Q: How does a minibinder grip a site where histidines, a tryptophan and greasy side chains mix with polar groups across loops and strands? The target is a Rieske (2Fe-2S) protein from Planctomycetota.

Target: MAAVNLIEATAVPTGQAAEVVANGRIFAVFNVDGQFRVIDGICPHAGGPLGKGMLRGNIVTCPWHGWQFNVESGHHCLNQRLCQKTYDSRVENNQVVIDLE

Starting binder: GGKIMTEKEIKEFFKSAEKFIKDFKKFEKKGGKDEKLFAKFSKEADKLEKLAVAILFSEKNQKLVDKLGLGKRFEKVRKELSKAQMIIFERQ

Here is the predicted structure of the unmutated complex.
Amino acid sequence: MAAVNLIEATAVPTGQAAEVVANGRIFAVFNVDGQFRVIDGICPHAGGPLGKGMLRGNIVTCPWHGWQFNVESGHHCLNQRLCQKTYDSRVENNQVVIDLE
Amino acid sequence: GGKIMTEKEIKEFFKSAEKFIKDFKKFEKKGGKDEKLFAKFSKEADKLEKLAVAILFSEKNQKLVDKLGLGKRFEKVRKELSKAQMIIFERQ
């Protein structure tokens, strides 16, 4: 397990999303009222970039076909069987950090 | 920004989306067995979803929808399109 710095916390204002590439993988980082949520960044529908989606509360909307996910739980809003992997995050030295296997 | 739509294009989106929603629900109630018709619905759903996203992701399009008094109808149409698309996705 290794700590990975994803993005500066101040680069993702509240209510905003960011796409982050780290360790050859794509993540989506969301700031929900000061809480940073991190999920796999590739929409399972057609590969759309969830980190470039529109965030409203805990719900991100994919910019390609409008699929919606809860960024806290990772679940698609209409189909609980579809779930993006979530990553526990923390802020250290103005960095949003996750631990990767 | 996304694609900028005219008032006419926005009105046509609503007409097409609401017709699709009604027709797809009817198709499902009848058992949904016609594969050729299902393929037609799948293509139409894809087109309509892209237009809905173009509205959602553009402040200009959203302002125009609001000017036309269609904001609440847009939210309803989005929900119904999303339900239909998920059904179509799961059947493929």
């Amino acid at each position: 397990m290794a700590a990975v710095n994803l993005i500066e916390a101040t680069a993702v204002p509240t209510g905003q999303a960011a796409e982050v590439v780290a360790n050859g993988r794509i993540f989506a980082v969301f700031n929900v009222d000061g809480q940073f949520r991190v999920i796999d960044g590739i929409c399972p529908h057609a590969g759309g970039p969830l980190g470039k989606g529109m965030l409203r509360g805990n719900i991100v909307t994919c910019p390609w076909h409008g699929w919606q996910f809860n960024v806290e739980s990772g679940h698609h809003c209409l189909n609980q069987r579809l779930c993006q992997k979530t990553y526990d995050s923390r802020v250290e030295n103005n960095q949003v950090v996750i631990d990767l296997e | 920004g996304g694609k900028i739509m005219t008032e006419k294009e926005i009105k046509e989106f609503f007409k097409s989306a609401e017709k699709f929603i009604k027709d797809f629900k009817k198709f499902e109630k009848k058992g949904g067995k016609d594969e050729k018709l299902f393929a037609k619905f799948s293509k139409e759903a894809d087109k309509l979803e892209k237009l809905a996203v173009a509205i959602l992701f553009s402040e200009k399009n959203q302002k125009l929808v609001d000017k036309l008094g269609l904001g609440k109808r847009f939210e309803k149409v989005r929900k119904e399109l999303s339900k239909a698309q998920m059904i179509i996705f799961e059947r493929q």

A: It has to cover nonpolar surface while leaving polar groups a partner or access to water. This binder approaches with helices 2 and 4. All structures and binding changes here come from computation, not measurement.

Q: The first design is L56A/R78M. In helix 2, L56 rests on target M54 and T61; in helix 4, R78 grazes target T61 and Q68. Does this hurt or help binding?

A: It hurts badly, by prediction. A56 hardly reaches target M54, and M78 has no lasting contact. Lost nonpolar packing may contribute, but neither mutation is isolated.

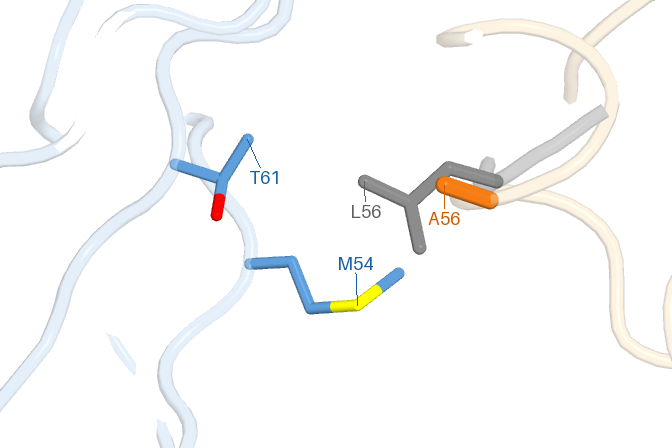
L56A beside target M54 and T61, with the old side chain gray, the new one orange and target residues blue. Dashes in these pictures mark polar contacts in a single prediction; the text counts only contacts that most of the models share.

Q: Binder F57 lies across target G53, M54, T61, C62 and P63. Your call on F57I: keep, cut or indifferent?

A: Cut; predicted binding worsens greatly. The binder has no reliable placement, so new contacts are unknown. A branched isoleucine probably cannot cover this patch as a broad, flat ring does.

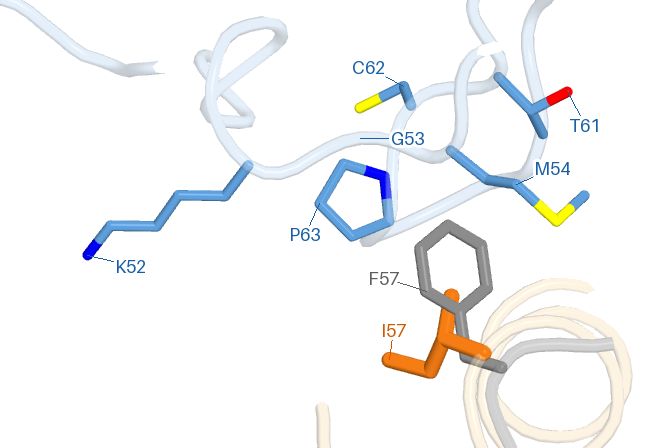
F57I with target K52, G53, M54, T61, C62 and P63.

Q: R78M/K83L changes R78, at the edge of target T61 and Q68, and K83, which brushes target L78. Is binding diminished?

A: Yes, sharply in the prediction. M78 makes no steady contact, and L83 still only brushes target L78. These small contact changes don't explain the loss.

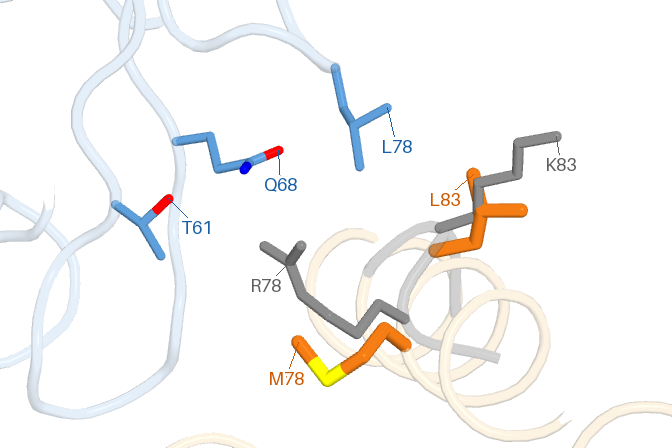
R78M/K83L with target T61, Q68 and L78.

Q: Binder V53 sits against target P63 and H65, and F89 against target H45, W67 and L82. Would V53A/F89D bind weaker than the incumbent, still the starting design, or stronger?

A: Much weaker, by prediction, with no dependable bound arrangement. Trimming valine and putting a charge where a ring meets rings plausibly undermines both helices' grip, though their shares are unknown.

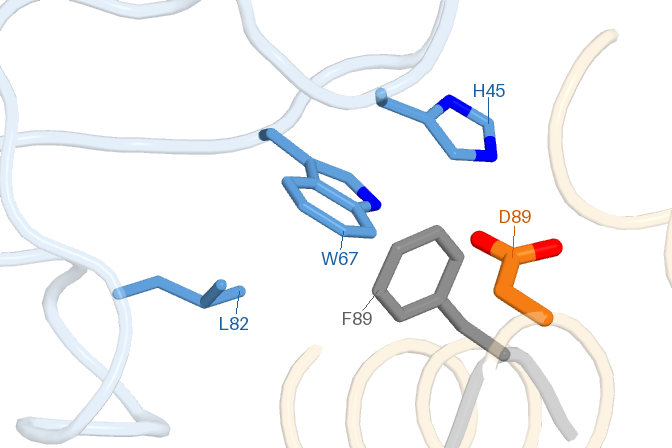
F89D with target H45, W67 and L82.

Q: Take R78Y/S82I/K83D/Q85R. R78 skims target T61 and Q68, S82 and K83 skim target L78, and Q85 hydrogen-bonds to target W67. Does it hurt or help?

A: It is predicted to hurt greatly, and no convincing complex emerges. Bulkier side chains may crowd helix 4 off the target, but charges change too.

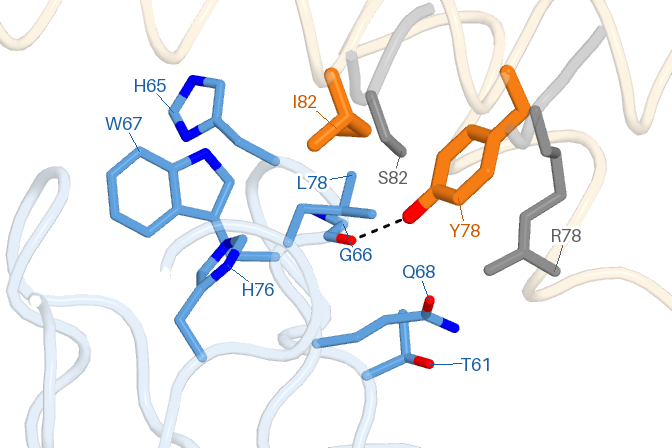
R78Y and S82I with target residues including T61, W67, Q68 and L78.

Q: Consider D46N/L56M/Q85N/M86S. D46 and Q85 hydrogen-bond to target H65 and W67, respectively. L56 meets target M54 and T61, while M86 nestles among target W67, H76, N79 and L82. Keep, cut or indifferent?

A: Cut; computed binding falls steeply. N46 retains its bond, but M56 meets only target T61, and N85 just grazes target H45 and W67. S86 touches target W67 and bonds to N79, abandoning target H76 and L82.

Elsewhere, R78 gains a hydrogen bond to target Q68, F89 reaches target P44, and F57 leaves target G53. The gains apparently cannot repay the lost packing and the lost bond to target W67.

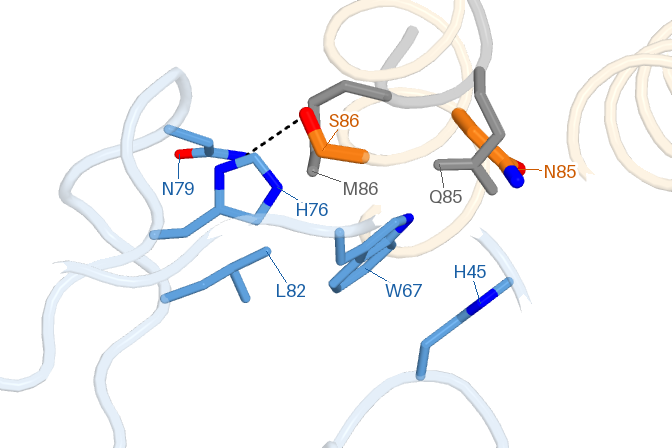
M86S and Q85N with target H45, W67, H76, N79 and L82.

Q: E49H/M86H replaces E49, barely in reach of target H65, and that same nestled methionine. Is binding diminished?

A: Yes, modelled binding is greatly diminished. H49 leans on target H65 and hydrogen-bonds to its backbone, but H86 retains only target N79. A rigid, polar ring probably fills the hollow beside target W67 poorly.

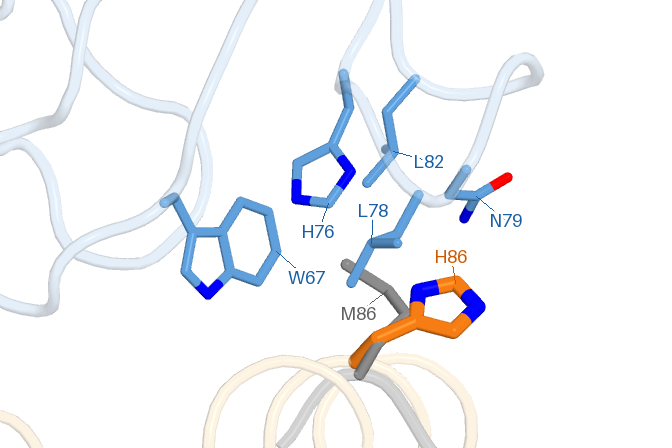
M86H with target W67, H76, L78, N79 and L82.

Q: E49L/Q62M alters E49, with its faint touch on target H65, and Q62 in helix 3, which has no steady target contact. Weaker or stronger?

A: Stronger, by prediction, so this becomes the incumbent. L49 settles against target H65, M62 stays off the interface, and F57 loses target C62. Leucine covering the histidine ring may help, though an indirect effect of M62 remains possible.

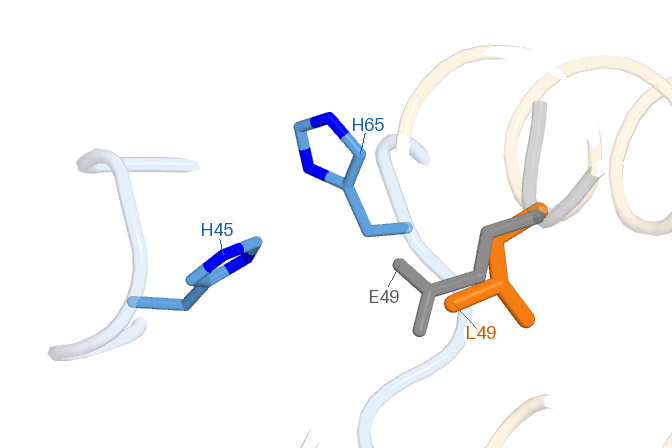
E49L with target H45 and H65.

Q: In this incumbent, Q85 presses on target H45 and hydrogen-bonds to target W67. Does Q85S hurt or help?

A: It helps predicted binding and is carried forward. Serine keeps the bond to target W67 without pressing on H45, while binder D46 loses packing against target H65. A short side chain may supply the bond with less crowding and less flexibility to surrender.

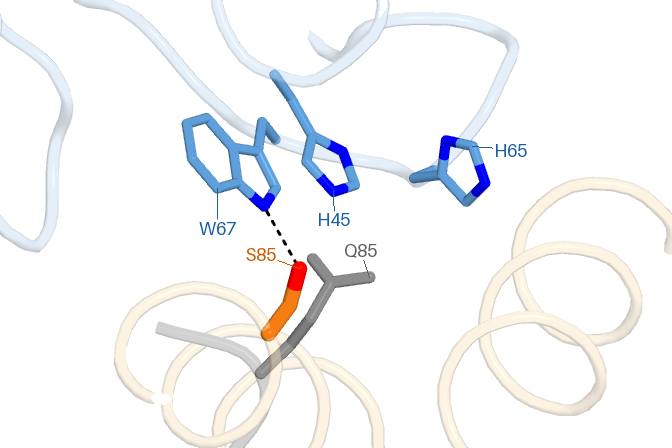
Q85S with target H45, H65 and W67.

Q: Now L49E/S82N/M86L/I87V. L49 covers target H65, S82 grazes target W67 and L78, M86 meets target W67, H76, N79 and L82, and I87 has no stable contact. Keep, cut or indifferent?

A: Keep; expected binding improves, giving a new incumbent. The restored E49 also covers target H65, so that contact doesn't require leucine. N82 lies against target W67, L86 trades target L82 for L78, and V87 remains out of contact. A snugger fit around target W67 is plausible, but no single mutation can take the credit.

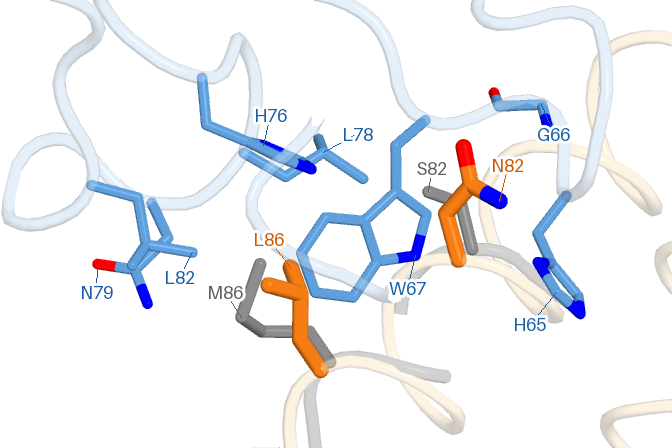
M86L and S82N with target residues including W67, H76, L78 and N79.

Q: In F57W/R78E/F89S/E90T, the outgoing F57 covers target G53, M54, T61 and P63, and R78 brushes target Q68. F89 meets target P44, H45, W67 and L82, and E90 has a hydrogen bond to target N79 and a salt bridge to target R81. Is binding diminished?

A: Yes, the predicted drop is large. W57 keeps the same partners, but S89 holds only target W67, and E78 and T90 make no lasting contact. Losing the ring and charge pair on helix 4 is a likely cause; tryptophan's own effect is unresolved.

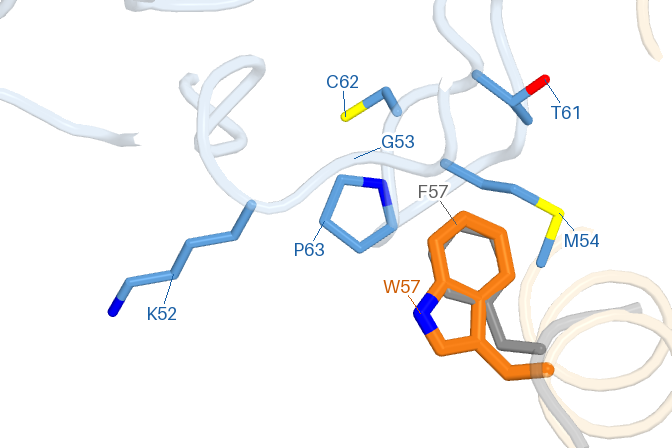
F57W with target residues including G53, M54, T61 and P63.

Q: L56 now touches just target M54, and E90 pairs with target N79 and R81. Would L56M/E90D bind weaker or stronger?

A: Probably neither; the predictions are roughly equal, and the incumbent stays. M56 reaches target M54 and T61, while the shorter D90 loses the salt bridge and scarcely meets target N79. Binder R78 now lies against target Q68, hydrogen-bonding to it and to the target's G66 backbone. Gains and losses may cancel.

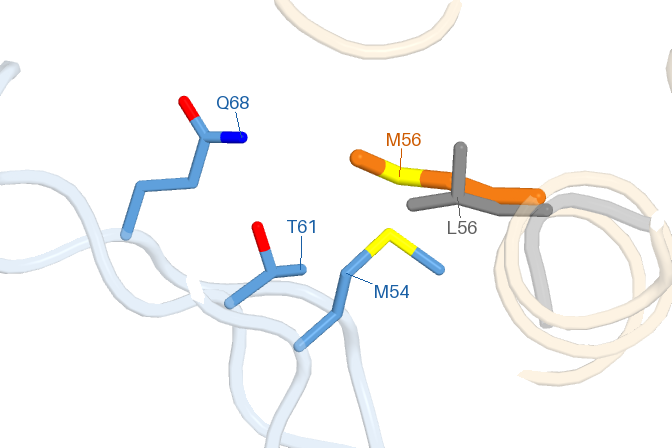
L56M with target M54, T61 and Q68.

Q: L56I/F57I/S85L/E90I replaces the leucine and ring beside target M54, the serine bonded to target W67, and the glutamate paired with target N79 and R81. Does it hurt or help?

A: It hurts severely in the prediction, leaving no trustworthy placement. F57I alone does likewise in the starting design, so it may suffice here, although polar partners disappear too.

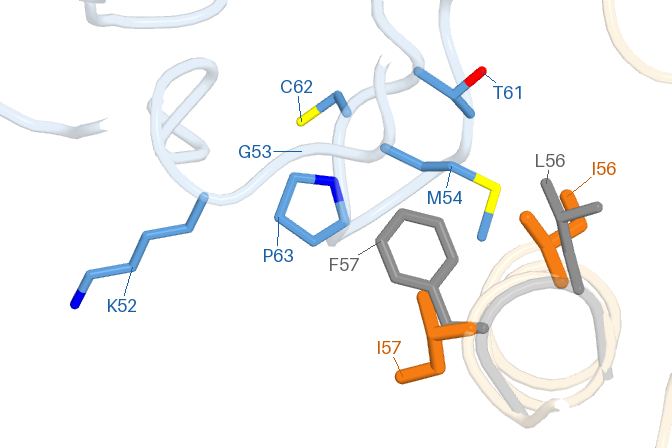
F57I and L56I, laid onto the earlier design's pose, with target residues including G53, M54, T61 and P63.

Q: F57 spans target G53, M54, T61 and P63, and L86 sits among target W67, H76, L78 and N79. Your call on F57H/L86I?

A: Cut; modelled binding is far worse. H57 holds only target M54, whereas I86 merely swaps target L78 for L82. That points toward the smaller, more polar ring at 57, without clearing isoleucine.

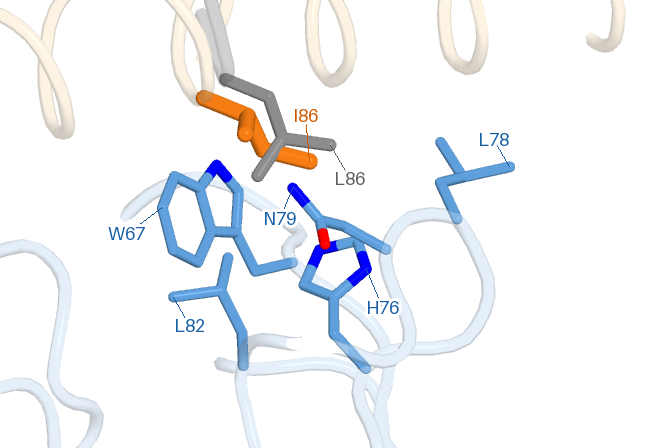
L86I with target W67, H76, L78, N79 and L82.

Q: S85 hydrogen-bonds to target W67. Is binding diminished with S85Y?

A: Yes, by a wide predicted margin. Tyrosine bonds to target H45 and lies against both it and target H65, but the bond to target W67 disappears. Binder N82 also loses target W67, and F89 loses target P44. The bulky ring probably displaces its neighbors.

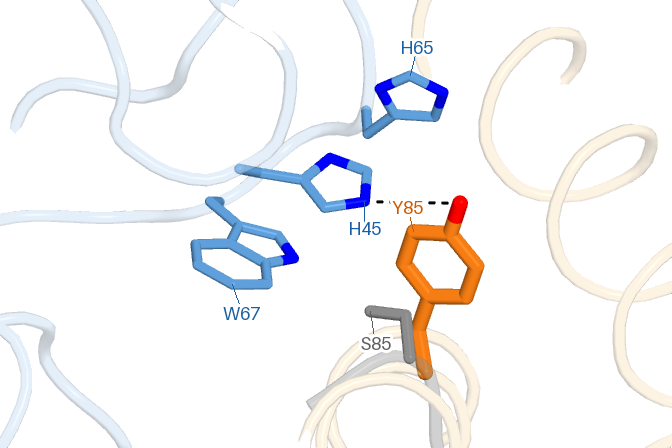
S85Y with target H45, H65 and W67.

Q: Binder K79 rests against target L78. Would K79A bind weaker or stronger?

A: About equally, by prediction, so the incumbent stands. Alanine scarcely reaches target L78, suggesting that this contact contributes little.

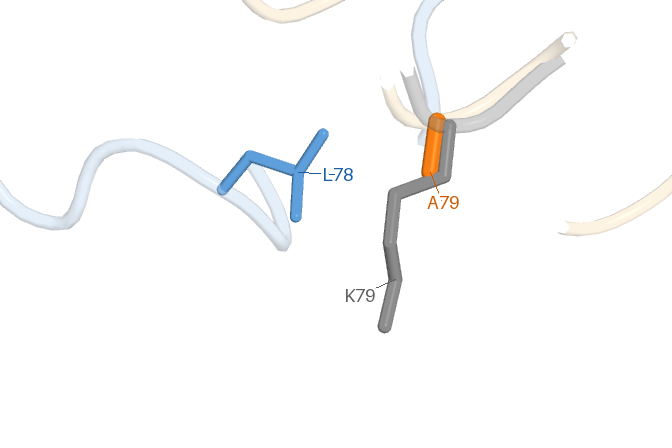
K79A with target L78.

Q: Which design comes out best?

A: The one carrying Q62M/S82N/Q85S/M86L/I87V relative to the start. It is predicted to bind far better than the starting binder, with a confidently modelled interface.

Final binder: GGKIMTEKEIKEFFKSAEKFIKDFKKFEKKGGKDEKLFAKFSKEADKLEKLAVAILFSEKNMKLVDKLGLGKRFEKVRKELNKASLVIFERQ

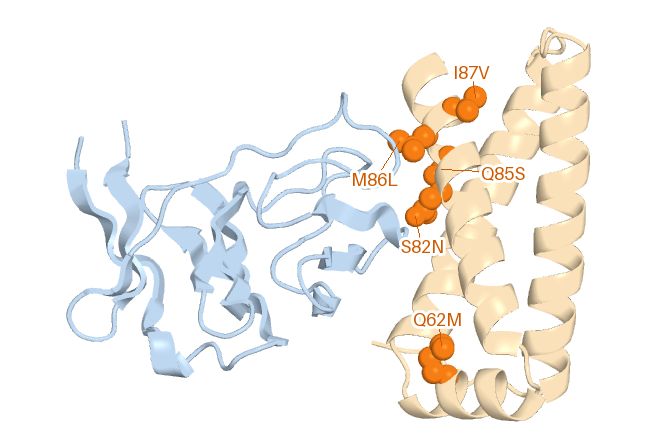
The final complex, with the target pale blue, the binder pale orange and side chains that differ from the start as orange spheres.

Q: What does this target want from a binder?

A: On helix 2, the predictions favor a broad nonpolar ring, F57, over target G53, M54, T61 and P63, flanked by nonpolar V53 and L56. Binder D46, E49 and K50 surround target H65.

On helix 4, they favor enclosing target W67 with a small hydrogen-bonding S85 and, on evidence from combined mutations, N82, aliphatic L86 and aromatic F89. E90 pairs with target N79 and R81, though its loss appears compensable, and position 79 tolerates alanine.

They disfavor isoleucine at 57 and tyrosine at 85, as well as combinations that put polar residues at 57, 86 or 89. Every design replacing binder R78 also fares poorly, though that change is never isolated. Extra hydrogen bonds are not expected to be worth sacrificing the packing around target W67.